Q: The target is a bacterial lysine N(6)-hydroxylase/L-ornithine N(5)-oxygenase family protein.

Target sequence: MKNKTYDFIAIGVGPFNLGLACLTNPIENLNGLFFDKNESFDWHPGMLLQDTTLQIPFLADLVTLADPTSPFSFLNYIKEKGKIYSFYIRENFLLLRNEYNQYCQWAINKLPNVYFGKEVTLIDYNEQEKIYLVTVQDTKTKKKIFMLVVS

Starting minibinder: SALVVLAIDDDGRVVAPSSGEALSRYFRDRDDRPLVLVSAEAREGPDEVTVTLRFRDPDGNLVTRTRRFPRRR

This is the structural model for those sequences.
Amino acid sequence: MKNKTYDFIAIGVGPFNLGLACLTNPIENLNGLFFDKNESFDWHPGMLLQDTTLQIPFLADLVTLADPTSPFSFLNYIKEKGKIYSFYIRENFLLLRNEYNQYCQWAINKLPNVYFGKEVTLIDYNEQEKIYLVTVQDTKTKKKIFMLVVS
Amino acid sequence: SALVVLAIDDDGRVVAPSSGEALSRYFRDRDDRPLVLVSAEAREGPDEVTVTLRFRDPDGNLVTRTRRFPRRR
Repeated sequence: MKNKTYDFIAIGVGPFNLGLACLTNPIENLNGLFFDKNESFDWHPGMLLQDTTLQIPFLADLVTLADPTSPFSFLNYIKEKGKIYSFYIRENFLLLRNEYNQYCQWAINKLPNVYFGKEVTLIDYNEQEKIYLVTVQDTKTKKKIFMLVVS
Repeated sequence: SALVVLAIDDDGRVVAPSSGEALSRYFRDRDDRPLVLVSAEAREGPDEVTVTLRFRDPDGNLVTRTRRFPRRR
């Protein structure tokens, strides 16, 4: 966070905000901070878990068709894992839940501005001074960072 | 428009930004001269968080500014 300006702060890192982190990563003048209180990413699509539920087409990945050549695309992920031909020949291009979670974790490990185990416990605004206070707490150590945010 | 973030740990250390001049656009003396941040402290109470900012003005004098943030429901 040294000497860097940001354009937004995002609270919670599910697939949508993770996708936003991936899509904004190559954009030089669009910088965000992403916080999630959970210790790690584990996307659970509610209580409707079945062996075959929520199969996701591979093009509905974190970057979508908005940036299909992104290094965060699912295709680049399986290329890096050495599995692009195995994926091609399996005749089913839908992603299973565990594949999607593993792909998202891979993307998270490459992002410098996504923080797990950090809970935003307070957002407050001083209207007279036009300054926000955002308090972030490490969920394990309970140490706090007090962020004074001006625009 | 960009956000400038001043981050203060619970030991009272400024962990961002690394330059006290980063906030000078937003903190000015009465003659609109820039104030350079030299230290900061955040205290969390039951009803509010108080942030105390200490600056040095262009003449080298210390200037203290306090900001209160009431805890809301």

A: Every structure and outcome here is a computed prediction, not a laboratory measurement.

Q: The first candidate is A7K+S19A. Binder strand residue A7 grazes target M1 and I145 to M147, and loop residue S19 grazes target N3. Does predicted binding improve?

A: No, it declines, and no reliable pose emerges. Lysine may fit poorly beside those hydrophobic residues, though the swaps cannot be separated.

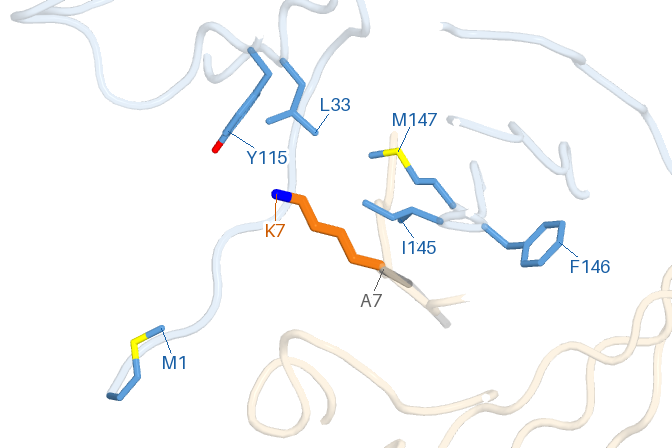
A7K near target M1, I145, F146 and M147, with the old side chain gray, the new one orange and target residues blue. In every panel, a dashed line is a polar contact in that particular model; some don't hold up in repeat predictions, and the text doesn't count them.

Q: Binder helix residue Y26 rests against target V150 and S151, and strand residue V49 against target L133 and F146. Is Y26R+V49A predicted to be affinity-enhancing, affinity-reducing or neutral?

A: Affinity-enhancing, so it becomes the template. R26 hydrogen-bonds to the backbone of target E129 and S151. A49 hardly reaches target L133, but binder V51 now meets it. Arginine's reach and a closer fit may both contribute.

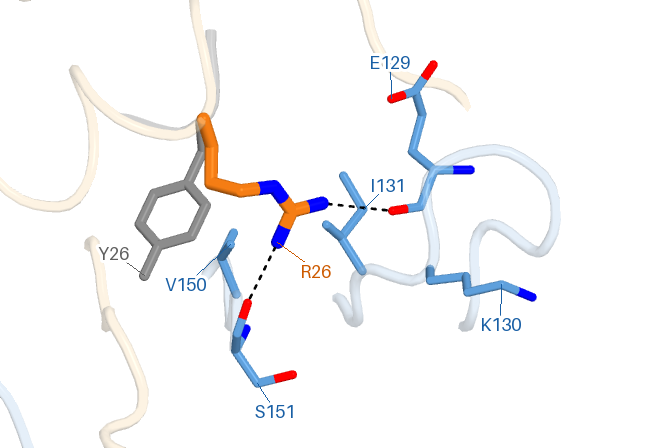
Y26R with target E129, V150 and S151.

Q: Next is L3V+I8L+E44R. Binder L3 lies against target D7, F8, V149 and S151, I8 pairs backbones with target F146, and E44 salt-bridges target K144. Is modelled binding better?

A: No, worse. R44 finds a salt bridge with target D124 instead, but binder positions 6 and 8 lose their backbone bonds to target L148 and F146. Disrupted strand pairing probably outweighs the new bridge.

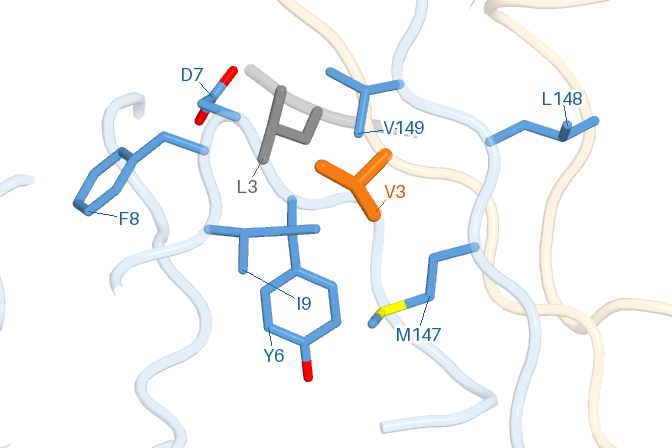
L3V with target Y6, F8 and V149, the old binder overlaid on the new pose.

Q: Does L3Y+E44N+R67W damage the predicted interface? Besides the L3 and E44 contacts, it affects binder strand residue R67, which salt-bridges target E129 and touches I131.

A: No, binding likely holds, and the template stays. Both salt bridges disappear, while Y3 meets target V150 and W67 reaches target L148. Aromatic packing may compensate.

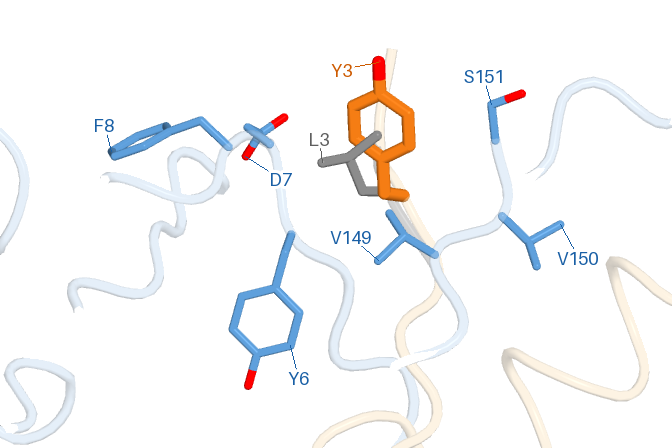
L3Y with target Y6, D7, V149 and V150.

Q: What does D10G+P17T+R67F do? Binder loop residue D10 touches target K143 and hydrogen-bonds to K144's backbone, P17 has no lasting contact, and R67 bridges to target E129.

A: Nothing notable; the predicted interaction holds. G10 and T17 only skim the target, while F67 still lies against target E129 and I131. The bridge again seems dispensable.

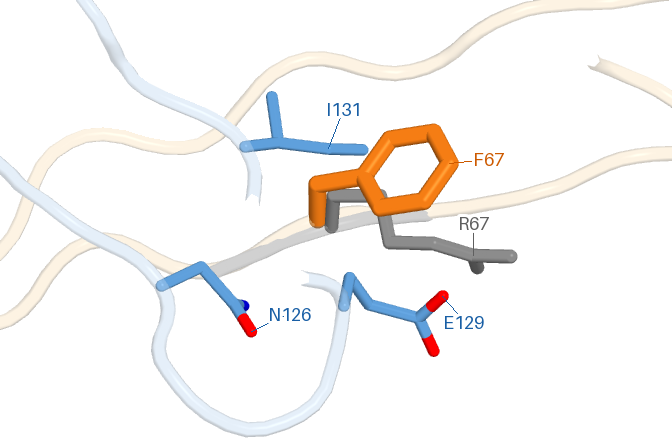
R67F with target N126, E129 and I131.

Q: Would D10Q+S18D+F69S be stronger or weaker? Binder D10 holds target K144, S18 brushes target K4, and strand residue F69 nestles among target D124 to N126, I131 to L133, and L148.

A: Much weaker, the prediction suggests, with no dependable pose. Replacing a broadly packed ring with small, polar serine is the likeliest cause, though the other swaps may contribute.

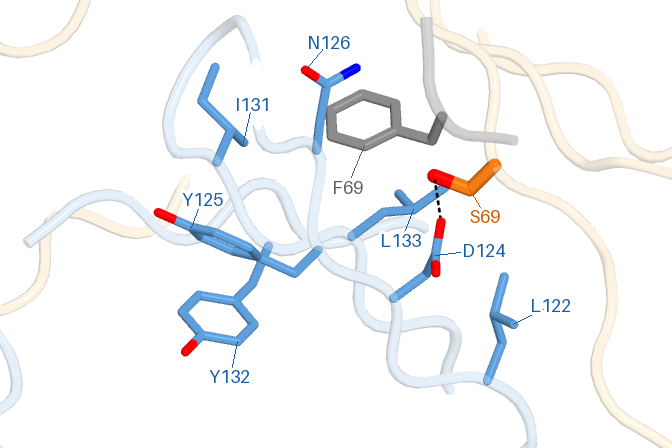
F69S with target D124, N126, I131 and L133.

Q: Binder S19 skims target T5, and R68's backbone hydrogen-bonds to target N126. Does S19D+R68H improve on the template?

A: No, predicted binding is on a par. Both contacts persist, plausibly because one is marginal and the other needs no particular side chain.

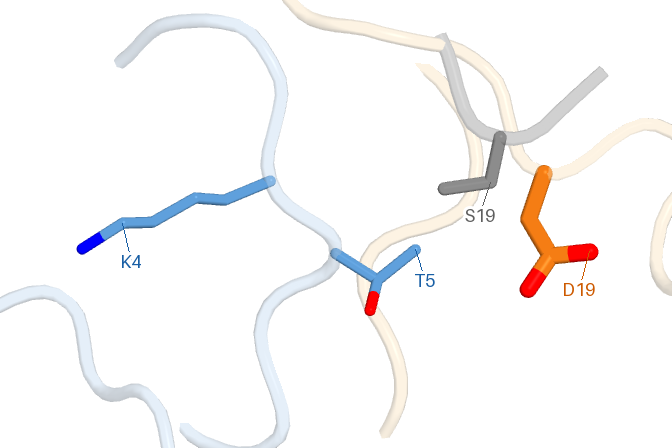
S19D with target K4 and T5.

Q: How would you classify A42G+F69L? Binder strand residue A42 sits against target F146, and F69 covers the patch around target I131 and L133.

A: Strongly affinity-reducing in the prediction, without a trustworthy pose. Leucine may cover the patch poorly, while glycine removes a packing methyl group and may destabilize its strand.

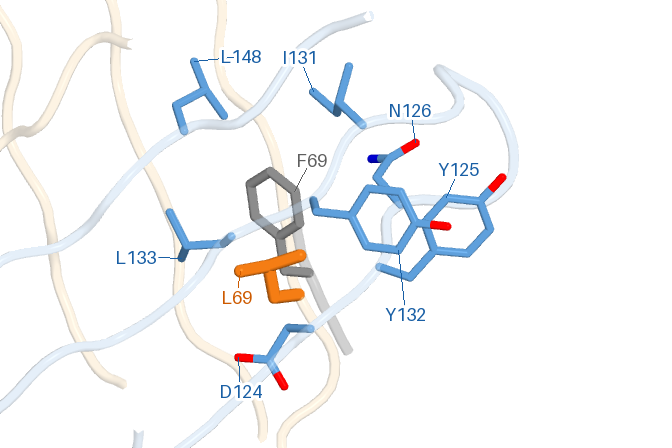
F69L with target I131, L133 and L148, the variant overlaid on the earlier pose.

Q: Binder L3 adjoins target F8 and V149, and D10 adjoins target K143 and K144. Is modelled binding better with L3F+D10E?

A: Yes, better, and this is the new template. F3 adds packing against target Y6 and I9, while E10 keeps the charge and contacts of aspartate. Wider hydrophobic coverage may explain it, but neither swap is isolated.

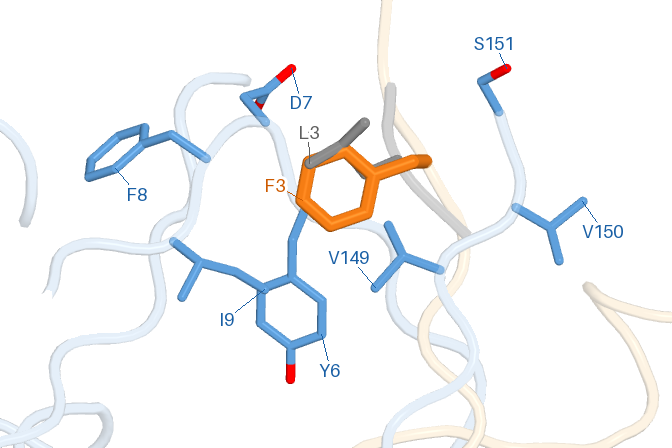
L3F with target Y6, F8, I9 and V149.

Q: Does A7Y+F69Y+R72S damage the interface? Binder A7 grazes target I145 to M147, F69 occupies its patch, and loop residue R72 brushes target I123 and D124.

A: Yes, predicted binding suffers badly, and no credible pose remains. Position 7 may lack room for a ring, or a hydroxyl at 69 may be costly to bury.

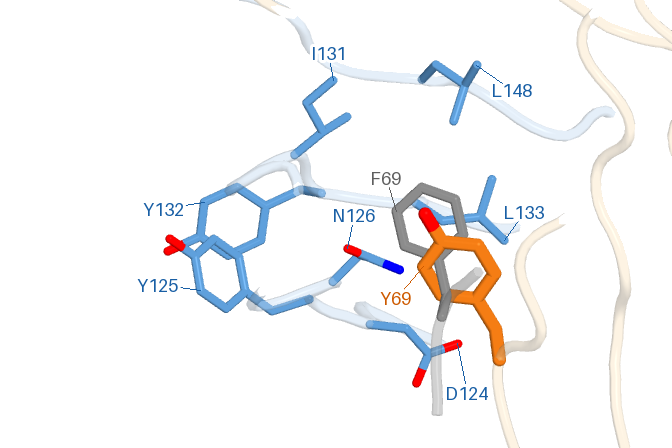
F69Y with target D124, N126, I131 and L133.

Q: What does F3I+E10V do? Binder F3 spans target Y6 to I9, V149 and S151, and E10 bonds to target K144's backbone.

A: It loosens the predicted interaction. V10 retains only target K143, and the strand slips two residues: binder L6 pairs with target F146 instead of L148. As with valine earlier, a beta-branched residue at 3 accompanies disturbed pairing, though neither comes alone.

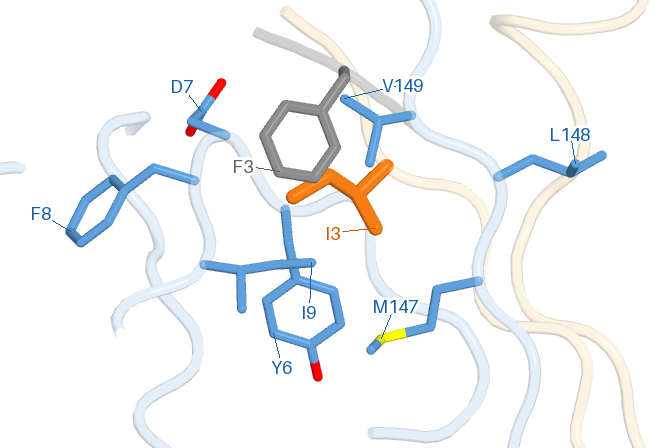
F3I with target Y6, F8 and M147, the old binder overlaid on the new pose.

Q: Would V4N+S18A+R67Y be stronger or weaker? Binder loop residue V4 pairs backbones with target V150, S18 skims target K2, and R67 contacts target E129 and I131.

A: Stronger, the prediction suggests, so it becomes the template. N4 keeps its pairing and adds hydrogen bonds to the backbone of target Y6 and D7. Y67 lies against target E129 and I131, and A18 makes little contact. The added bonds plausibly help by tying two target segments together.

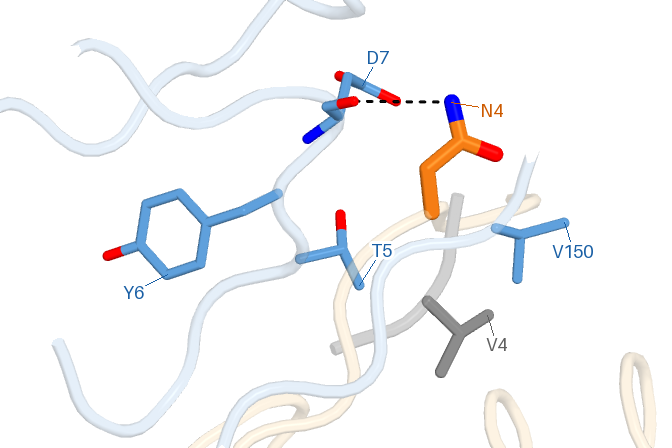
V4N with target Y6, D7 and V150.

Q: Binder F3 now only brushes target T5 to D7, strand residue L6 pairs with and leans on target L148, and R68 bonds to target N126. Does F3Y+L6R+R68G improve binding?

A: No, predicted binding declines sharply. Y3 stays marginal and the backbone bonds at 6 and 68 survive, but R6 loses the packing against target L148. That loss, or glycine loosening the strand beside binder F69, could be responsible.

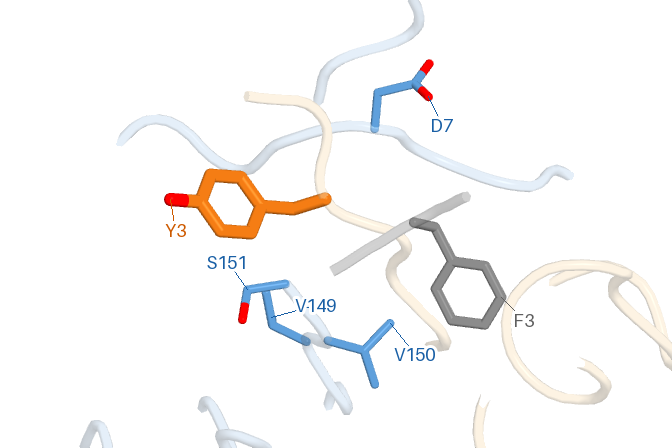
F3Y with target D7, V149 and V150, the old binder overlaid on the new pose.

Q: How would you classify E10D+F69M? Binder E10 touches target K143 and K144, and F69 retains its broad patch.

A: Affinity-reducing, as predicted. D10 keeps those contacts, but M69 touches only target N126, I131 and L133, losing D124, Y125, Y132 and L148. A flexible chain probably cannot replace the flat ring.

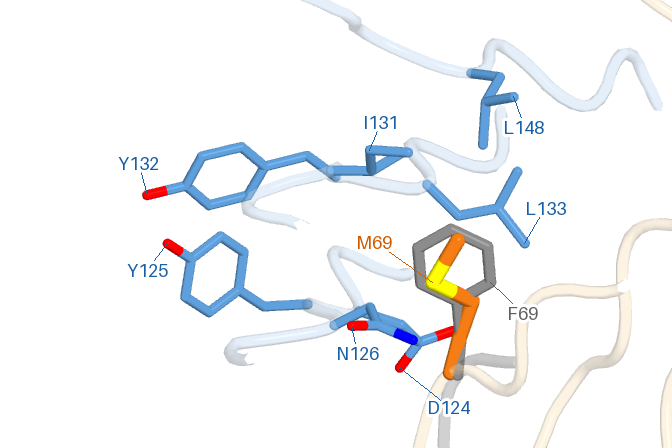
F69M with target D124, Y125, I131, L133 and L148.

Q: Binder L6 leans on target L148, and loop residue P17 on target T5. Is modelled binding better with L6I+P17Q?

A: No, about the same. I6 preserves both pairing and packing, as suits a similar hydrophobic residue, while Q17 forms a backbone bond with target N3.

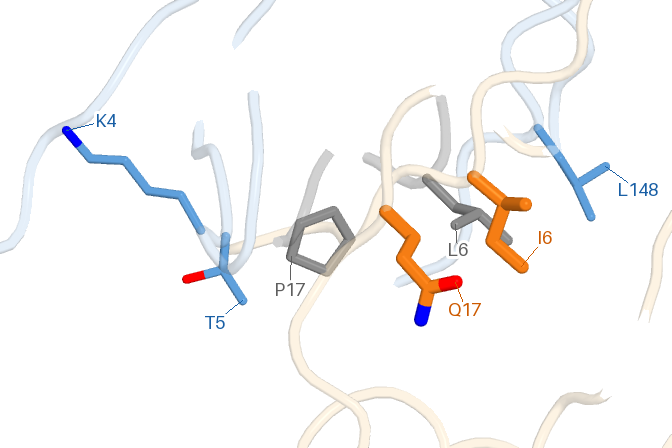
L6I+P17Q with target K4, T5 and L148.

Q: Does P17Q+A42L damage the interface? Binder P17 rests on target T5, and A42 on target F146.

A: Yes, predicted binding suffers greatly. Q17 only grazes target N3 and K4, and L42 still meets target F146, so the contacts explain little. Since P17Q is tolerated alongside L6I, crowding by leucine is the likelier cause.

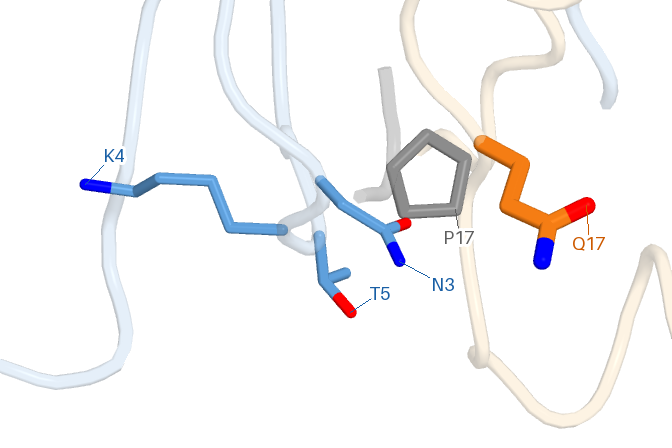
P17Q with target N3, K4 and T5.

Q: Which design is best overall?

A: The template carrying L3F+V4N+D10E+S18A+Y26R+V49A+R67Y. It has a confidently modelled interface and is predicted to bind far better than the start.

Final sequence: SAFNVLAIDEDGRVVAPASGEALSRRFRDRDDRPLVLVSAEAREGPDEATVTLRFRDPDGNLVTRTYRFPRRR

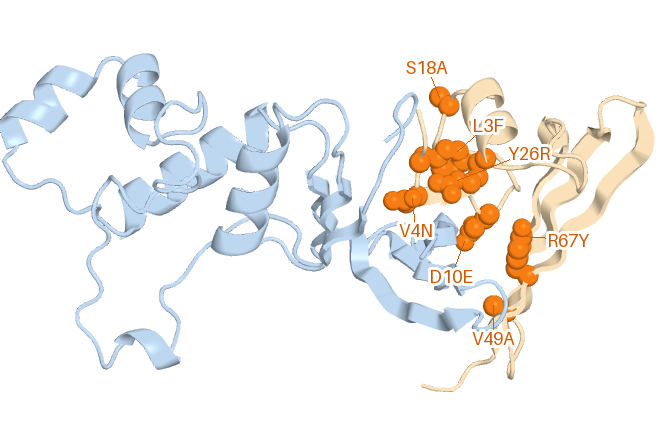
The final complex, target pale blue and binder pale orange, with side chains that differ from the start as orange spheres.

Q: What does this target want from a binder?

A: The predictions favor a strand paired in register, with binder positions 4, 6 and 8 bonded to target V150, L148 and F146. Asparagine suits 4, valine at 5 packs around target Y6, F8 and M147, and leucine or isoleucine suits 6. They also favor phenylalanine at 69, over target I131, L133 and L148, and alanine at 7 and 42.

Arginine at 26, alanine at 49, phenylalanine at 3, glutamate at 10 and tyrosine at 67 belong to improved candidates, without individual credit. Binder positions 17, 19 and 67 appear tolerant.

Although the swaps come in groups, the predictions argue against replacing F69, enlarging 7 or 42, putting a charge at 6 or a beta-branched residue at 3, and gaining side-chain contacts at the cost of strand pairing.